Side-chain preferences of a minibinder against a Dabb family protein

The target was a Dabb family protein from Cytophagaceae, with the sequence: MLSPISHTAVLKFKPAVSEQEKLEFFKALKNLESISGVQKLEISKQISTKNHFEYFFSMIFDTQEIYDAYSNHSLHNEFVQTYWIPLVEDFMEIDTIKI

The starting design was a 94-residue minibinder: SLSKEEKIARYQREHERLKKELKNAKSSEEEERVVRKGTELHKRARKEFGTEDEEAQAVLNEIFFEQMQAYLAFMARLRAKRAASGGGSSAAKS

Predicted structure:
Amino acid sequence: MLSPISHTAVLKFKPAVSEQEKLEFFKALKNLESISGVQKLEISKQISTKNHFEYFFSMIFDTQEIYDAYSNHSLHNEFVQTYWIPLVEDFMEIDTIKI
Amino acid sequence: SLSKEEKIARYQREHERLKKELKNAKSSEEEERVVRKGTELHKRARKEFGTEDEEAQAVLNEIFFEQMQAYLAFMARLRAKRAASGGGSSAAKS
Repeated sequence: MLSPISHTAVLKFKPAVSEQEKLEFFKALKNLESISGVQKLEISKQISTKNHFEYFFSMIFDTQEIYDAYSNHSLHNEFVQTYWIPLVEDFMEIDTIKI
Repeated sequence: SLSKEEKIARYQREHERLKKELKNAKSSEEEERVVRKGTELHKRARKEFGTEDEEAQAVLNEIFFEQMQAYLAFMARLRAKRAASGGGSSAAKS
């Protein structure tokens, strides 16, 4: 039996991205909760000065198969094309399972 | 007029060209231009086929997957360049 997957990312927006564009980005990110299998979506602002990322999000998926279905879902693809690629300057993705 | 299959092939060819352009991008400005072209390509294809045509949707998902892989590869190259030029502590990597 495999452990659930924690899908986590930290990100920094491109310099020219407006506050309104950030609001629309996070609204669209929250809508990803509607995709089957997405659990415990958390979106947070970084307060540490130890790195340059500005925001954090995480989701949990029960299995790799569910995670793969999420990654191929049209709503996810639209989010990536419309918001992620145009607005994000840098990010780090960390996918984990419990030790 | 073009058949469904011919339209799909045209989108696939344009996608392959854009994927190569992104791979070869040397600046954030070049990346942004290619990303905008890819976004417009995807929008045109979605308008033409919608979300209900299973065959078209499968092709669009494949195009998206390949575009994402090319984008991630470019971002990884940029992060490697930043780390090497700094010689110091790493920032995040994608």

All structures and outcomes described here were computed, and none was measured in an experiment.

The site comprised a helical stretch of the target and an adjoining strand. On its polar side, target Asn77 and Gln81 formed hydrogen bonds with binder Asn61 and Gln67, and target Glu78 paired with binder Arg46. Binder Phe64 and Met68 covered target Val80, while binder Tyr71 lay against target Trp84, Ile85 and Phe91. At the strand, binder Arg79 and Arg82 formed salt bridges with target Asp90. Arg46 belonged to the binder's second helix, and the other binder residues to its third.

(1) With Gly38Gln, Tyr71Met, Ala92Ile and Ser94His, the predicted binding outlook was far poorer than for the starting design. The mutant could not be placed reliably on the target. Positions 92 and 94, in the binder's tail, had made no steady contact, so the likelier causes were the loss of the aromatic ring at 71 or crowding near target Gln81 by the new side chain at 38.

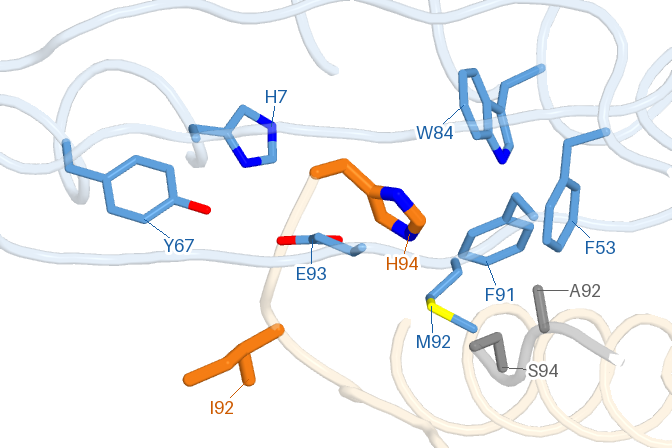
Ser94His and Ala92Ile, overlaid on the earlier pose, with old side chains gray, new ones orange and target residues, including Trp84, Phe91 and Glu93, blue. Dashes in these pictures mark polar contacts in a single prediction; the text counts only contacts that most of the models share.

(2) The mutant carrying Phe64Ile and Arg79His was predicted to be a much weaker binder than the running best. Phe64 had rested against target Asn77, Val80 and Gln81, and Arg79 had bound target Asp90 and the Phe91 backbone. Both replacements had less reach, but without a dependable pose neither could be singled out.

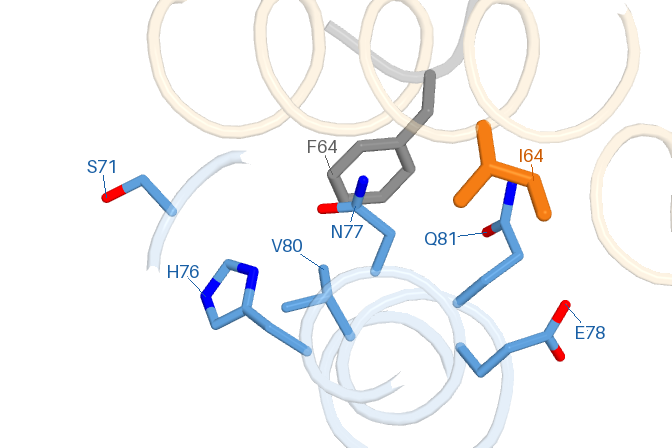
Phe64Ile, with target Asn77, Val80 and Gln81.

(3) The computed effect of Val35Leu and Arg79Lys on binding was strongly detrimental, and again no credible pose emerged. Val35, on the second helix, had only grazed target Ile85. Lysine kept the charge at 79 but lacked arginine's hydrogen-bonding geometry; either that difference or the bulkier leucine may have been responsible.

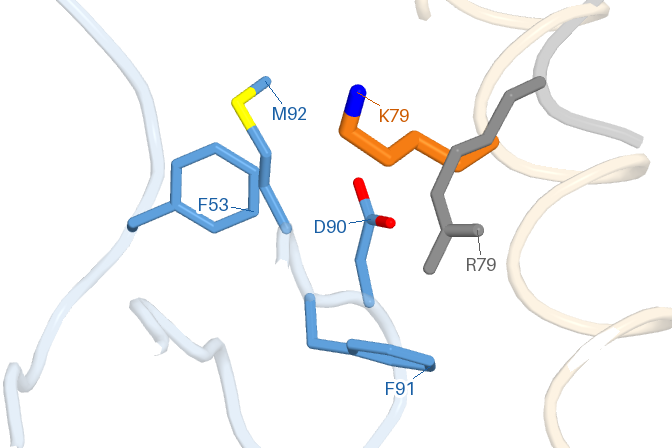
Arg79Lys, with target Asp90, Phe91 and Met92.

(4) After Met68Ile and Lys93Ile, the binder was expected to hold the target far more tightly, and this mutant became the running best. Met68 had contacted only target Val80, whereas Ile68, in a shifted pose, also met Asn77 and Gln81. Binder His42 gained a hydrogen bond to target Glu78, and binder Asn61 one to the target Asn72 backbone, although binder Phe64 lost packing. The compact, branched isoleucine plausibly seated the helix better. Ile93 made no steady contact, but its contribution could not be separated.

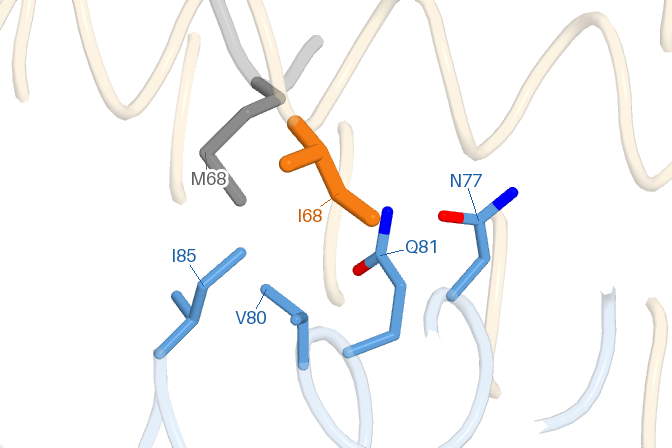
Met68Ile, with target Asn77, Val80, Gln81 and Ile85.

(5) For Phe65Ser and Leu72Lys, both on the third helix, the predicted outcome was a large loss of affinity. Phe65 had covered target Ser71, Asn72 and Asn77; serine instead formed hydrogen bonds with the two asparagines. Lys72 stayed against target Phe91 and added a salt bridge to Glu93. These polar gains apparently did not offset the lost ring and a lost hydrogen bond from the binder's Phe64 backbone to target Gln81.

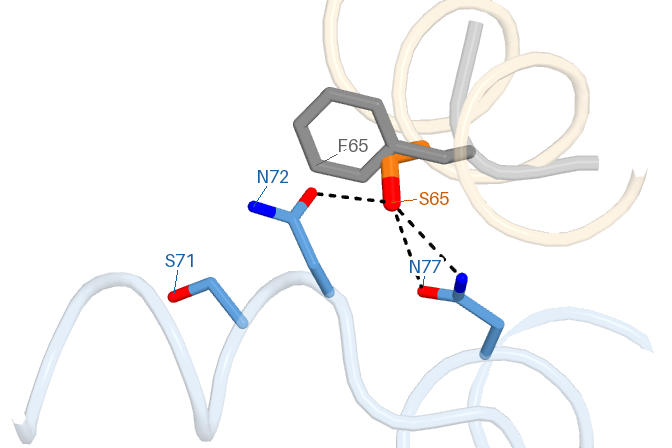
Phe65Ser, with target Ser71, Asn72 and Asn77.

(6) When introduced together, Leu72Lys and Ile93Lys left predicted binding about the same, and they were not kept. Position 72 exchanged hydrophobic contact with target Phe91 for a salt bridge with target Glu93, seemingly an even trade. Binder position 93 had no steady partner with either side chain.

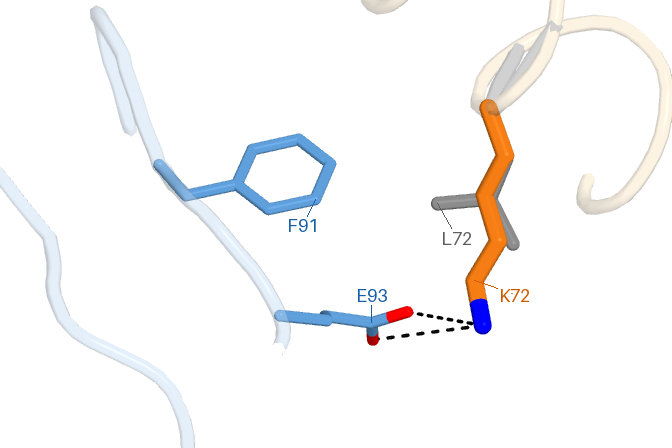
Leu72Lys, with target Phe91 and Glu93.

(7) With Phe65Ser and Ile93Lys, the modelled binding outlook was negative. Ser65 replaced the ring's broad contact with a hydrogen bond to target Asn77. The pose shifted, and although binder Arg46 reached target Thr82, hydrogen bonds to target Glu78 and Gln81 were lost. In this background, the phenylalanine probably helped to position the helix.

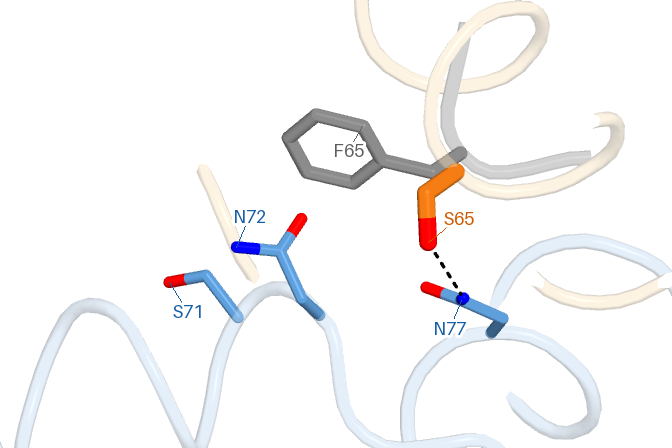
Phe65Ser, shown beside target Ser71, Asn72 and Asn77.

(8) The mutant with Phe64Tyr and Ile93Lys was computed to be a weaker binder than the running best. Phe64 had made a backbone hydrogen bond to target Gln81, whereas Tyr64 only brushed target Asn77, Glu78 and Gln81. The added hydroxyl appeared to find no partner that would repay its presence at the interface.

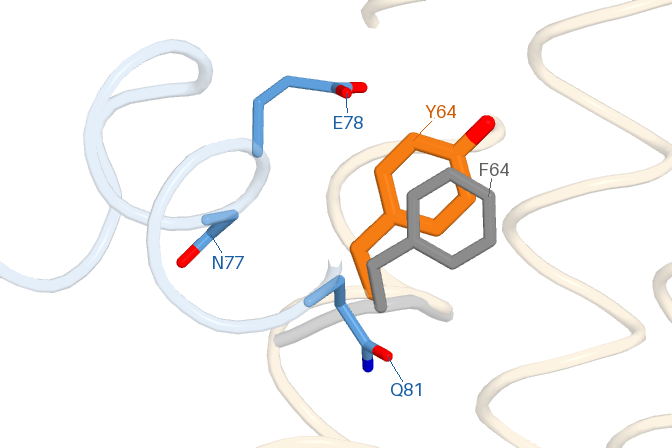
Phe64Tyr, with target Asn77, Glu78 and Gln81.

(9) The predicted effect of Val35Phe, Phe64Tyr, Phe65Ser and Leu72Lys was favorable, and all four were carried forward. Tyr64 now lay against target Asn77 and Gln81, Ser65 bonded to target Asn72 and Asn77, and Lys72 paired with target Glu93. Phe35 made no steady contact, yet binder Thr39, a turn away, settled onto target Ile85 and Pro86. Since three of these edits had appeared in neutral or weaker mutants, their value seemed to depend on the combination. Phe35 may have adjusted the packing of the binder's helices, but the contacts did not establish this.

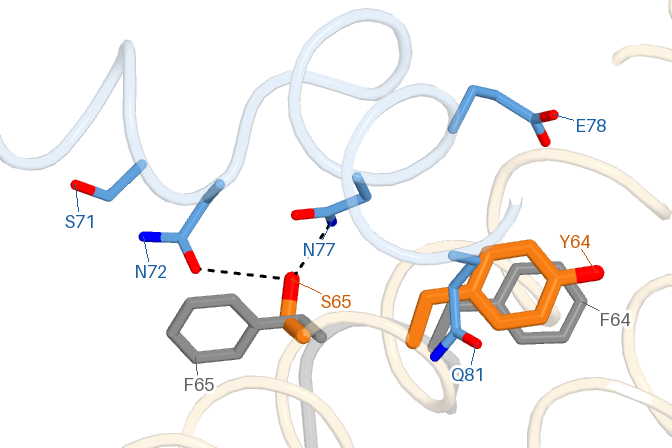
Phe65Ser and Phe64Tyr, with target Asn72, Asn77 and Gln81.

(10) After Asn61Asp, Arg79Pro, Arg82Met and Ile93His, the modelled binder held the target far more loosely. Asp61 still touched target Ser74 but lost the hydrogen bonds to Asn77 and the Asn72 backbone, consistent with aspartate's lack of a side-chain donor. Met82 gave up the salt bridge to target Asp90, while Pro79 lost contact with the strand and may have distorted its own helix. Any of these could have contributed.

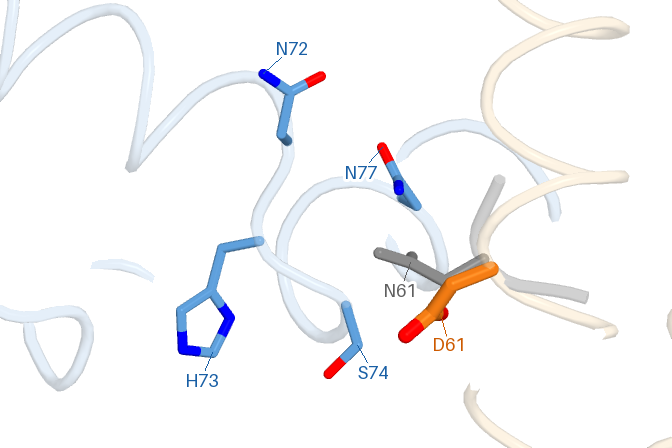
Asn61Asp, with target Asn72, Ser74 and Asn77.

(11) For His42Arg and Ile68Lys, a large loss of affinity was predicted. Arg42 extended from target Gln81 to Thr82, and Lys68 formed hydrogen bonds with target His76, Asn77 and the Ser71 backbone. However, binder Thr39 left target Ile85 and Pro86. The new bonds may have been outweighed by that loss and by the cost of burying a charge beside target Val80, where isoleucine had sat.

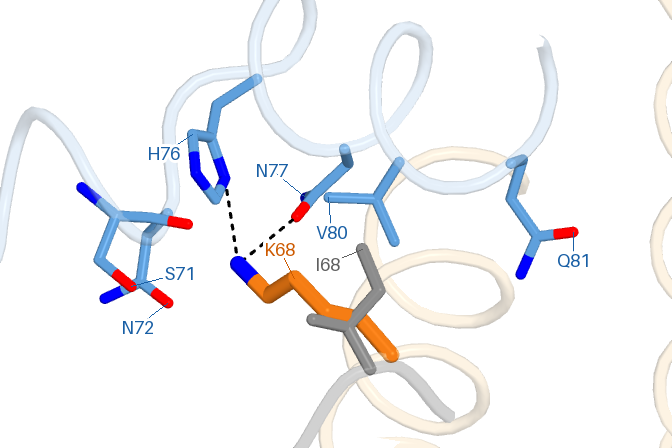
Ile68Lys, with target Ser71, His76, Asn77 and Val80.

(12) When introduced into the running best, Gln67Asp and Met75Leu severely impaired computed binding. The shorter Asp67 lost the hydrogen bond to target Gln81. Leu75 touched target Phe91 as methionine had, but the pose moved and binder Tyr71 lost contact with that ring. Both the polar and the aromatic parts of the interface were thus disturbed.

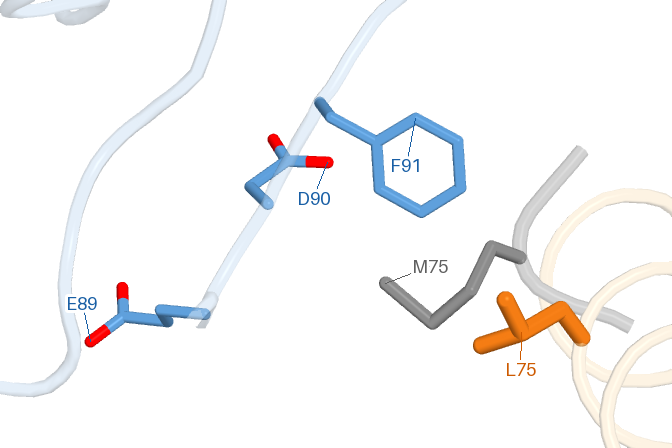
Met75Leu, with target Glu89, Asp90 and Phe91.

(13) With Gln67Glu and Met75Leu, the predicted outlook was strongly negative. Glu67 preserved the hydrogen bond to target Gln81, yet binder Tyr71 again parted from target Phe91 while Leu75 stayed on it. This suggested that branched leucine suited the aromatic cluster less well than flexible methionine. Both Leu75 mutants also placed a negative charge at 67, however, so the cause remained open.

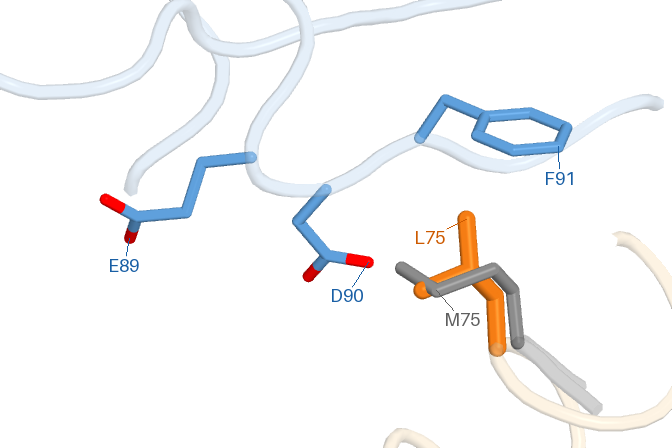
Met75Leu, shown beside target Glu89, Asp90 and Phe91.

(14) The mutant bearing Ser65Gln and Ala91Leu was expected to be a much weaker binder. Gln65 kept a hydrogen bond to target Asn77 but traded the one to Asn72 for one to the Ser71 backbone. Binder Thr39 and Tyr64 both lost packing, perhaps because the longer side chain fitted poorly in this background. Leu91, in the binder's tail, found no steady partner.

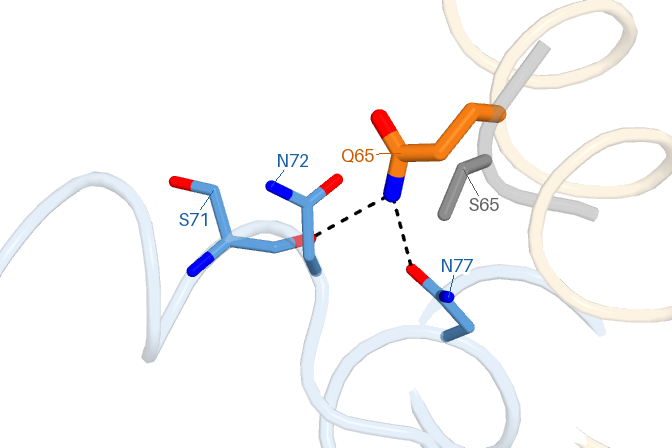
Ser65Gln, with target Ser71, Asn72 and Asn77.

(15) The modelled effect of Glu32Trp and Arg79Leu on binding was favorable, giving a new running best. Glu32 had made no steady contact, and Trp32 lightly touched target Ile85 and Val88. Leu79 merely skimmed the strand, giving up arginine's hydrogen bond to the target Phe91 backbone and its contact with Met92. Binder Tyr71 regained contact with target Trp84, which it had lost in mutant 9. Better hydrophobic coverage was a possible explanation, though such light contacts accounted for the gain only in part.

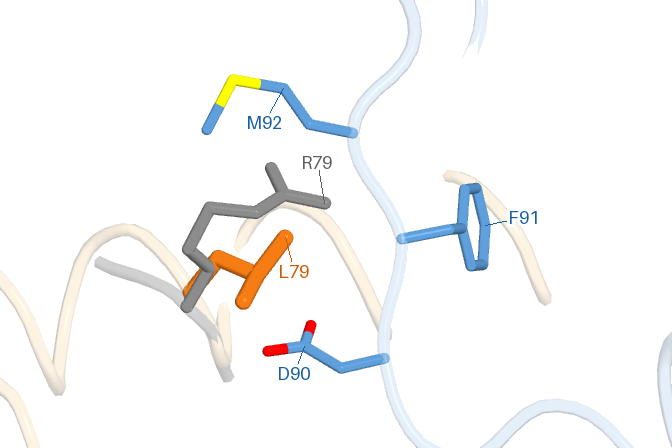
Arg79Leu, with target Asp90, Phe91 and Met92.

(16) After Thr39His and Ile68Gly, the binder was predicted to grip far more loosely, and it had no reliable pose. Thr39 had fitted against target Gln81, Ile85 and Pro86, where histidine may have been too large. Glycine removed the side chain covering target Asn77 and Val80, and could also have destabilized the third helix.

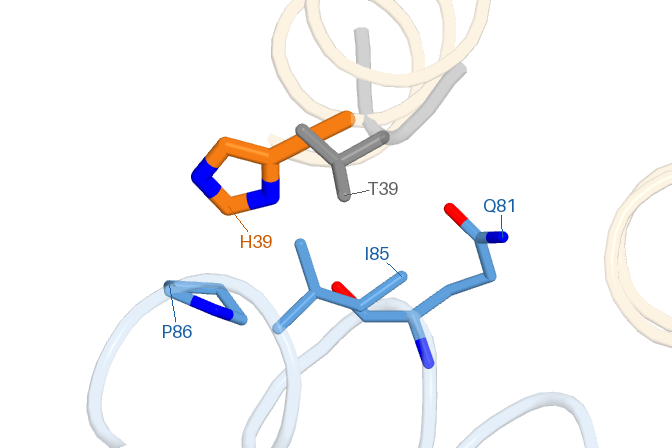
Thr39His, with target Gln81, Ile85 and Pro86.

(17) For Trp32Met, Glu62Ala, Tyr64Gly and Leu79Arg, the computed outcome was a loss of affinity. Arg79 recovered its contacts with target Phe91 and Met92, while neither Met32 nor Ala62 steadily engaged the target. Gly64 lost the packing against target Asn77, binder Ser65 its bond to target Asn72, and binder Tyr71 its contact with target Trp84. Removing two aromatic side chains may have cost more than arginine could return.

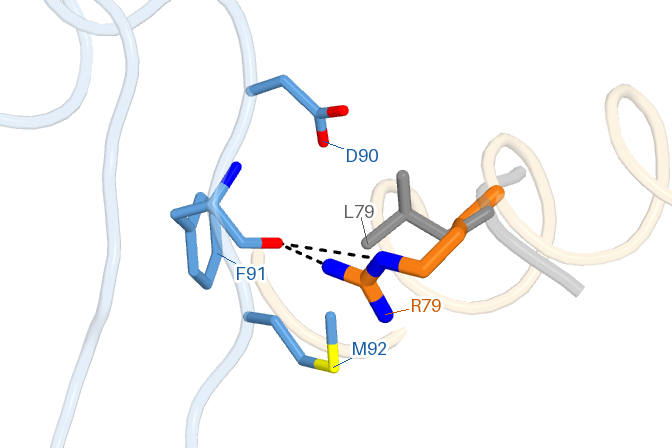
Leu79Arg, with target Asp90, Phe91 and Met92.

The best design overall was mutant 15, which had a confidently modelled interface and was predicted to bind far better than the starting design. It carried Glu32Trp, Val35Phe, Phe64Tyr, Phe65Ser, Met68Ile, Leu72Lys, Arg79Leu and Lys93Ile.

Its sequence was: SLSKEEKIARYQREHERLKKELKNAKSSEEEWRVFRKGTELHKRARKEFGTEDEEAQAVLNEIYSEQIQAYKAFMARLLAKRAASGGGSSAAIS

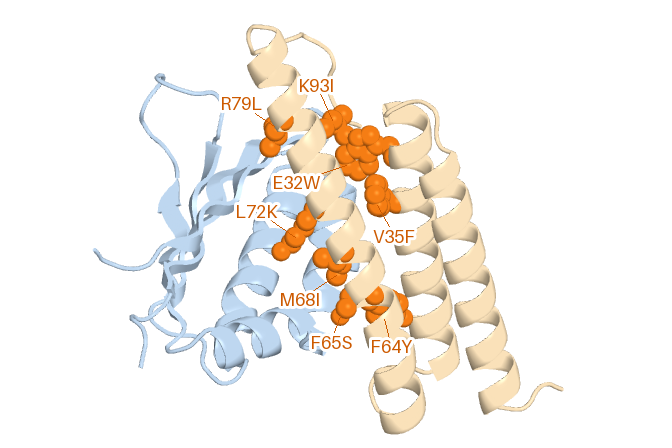
The final complex, with the target pale blue, the binder pale orange and side chains that differ from the start as orange spheres.

Taken together, the predictions favored a hydrophobic centre on the binder: isoleucine at 68 over target Val80, tyrosine at 71 against target Trp84, Ile85 and Phe91, methionine at 75 beside Phe91, and a small threonine at 39 on target Ile85 and Pro86. Around it they favored neutral hydrogen-bonding groups, with binder Asn61 and Ser65 facing target Asn72 and Asn77, and binder Gln67 facing target Gln81. At the edges, binder Arg46, Lys72 and Arg82 met target Glu78, Glu93 and Asp90, respectively. Binder Tyr64 and Ser65 were favored only in combination with Phe35 and Lys72, and arginine at 79 was dispensable when leucine arrived with Trp32.

The predictions disfavored mutants with a charge or glycine at binder position 68, acidic residues at 61 or 67, no aromatic ring at 64 or 71, histidine at 39, leucine at 75, or proline within the third helix, although each of these came with other edits. New hydrogen bonds were no assurance of higher predicted affinity when packing was lost elsewhere.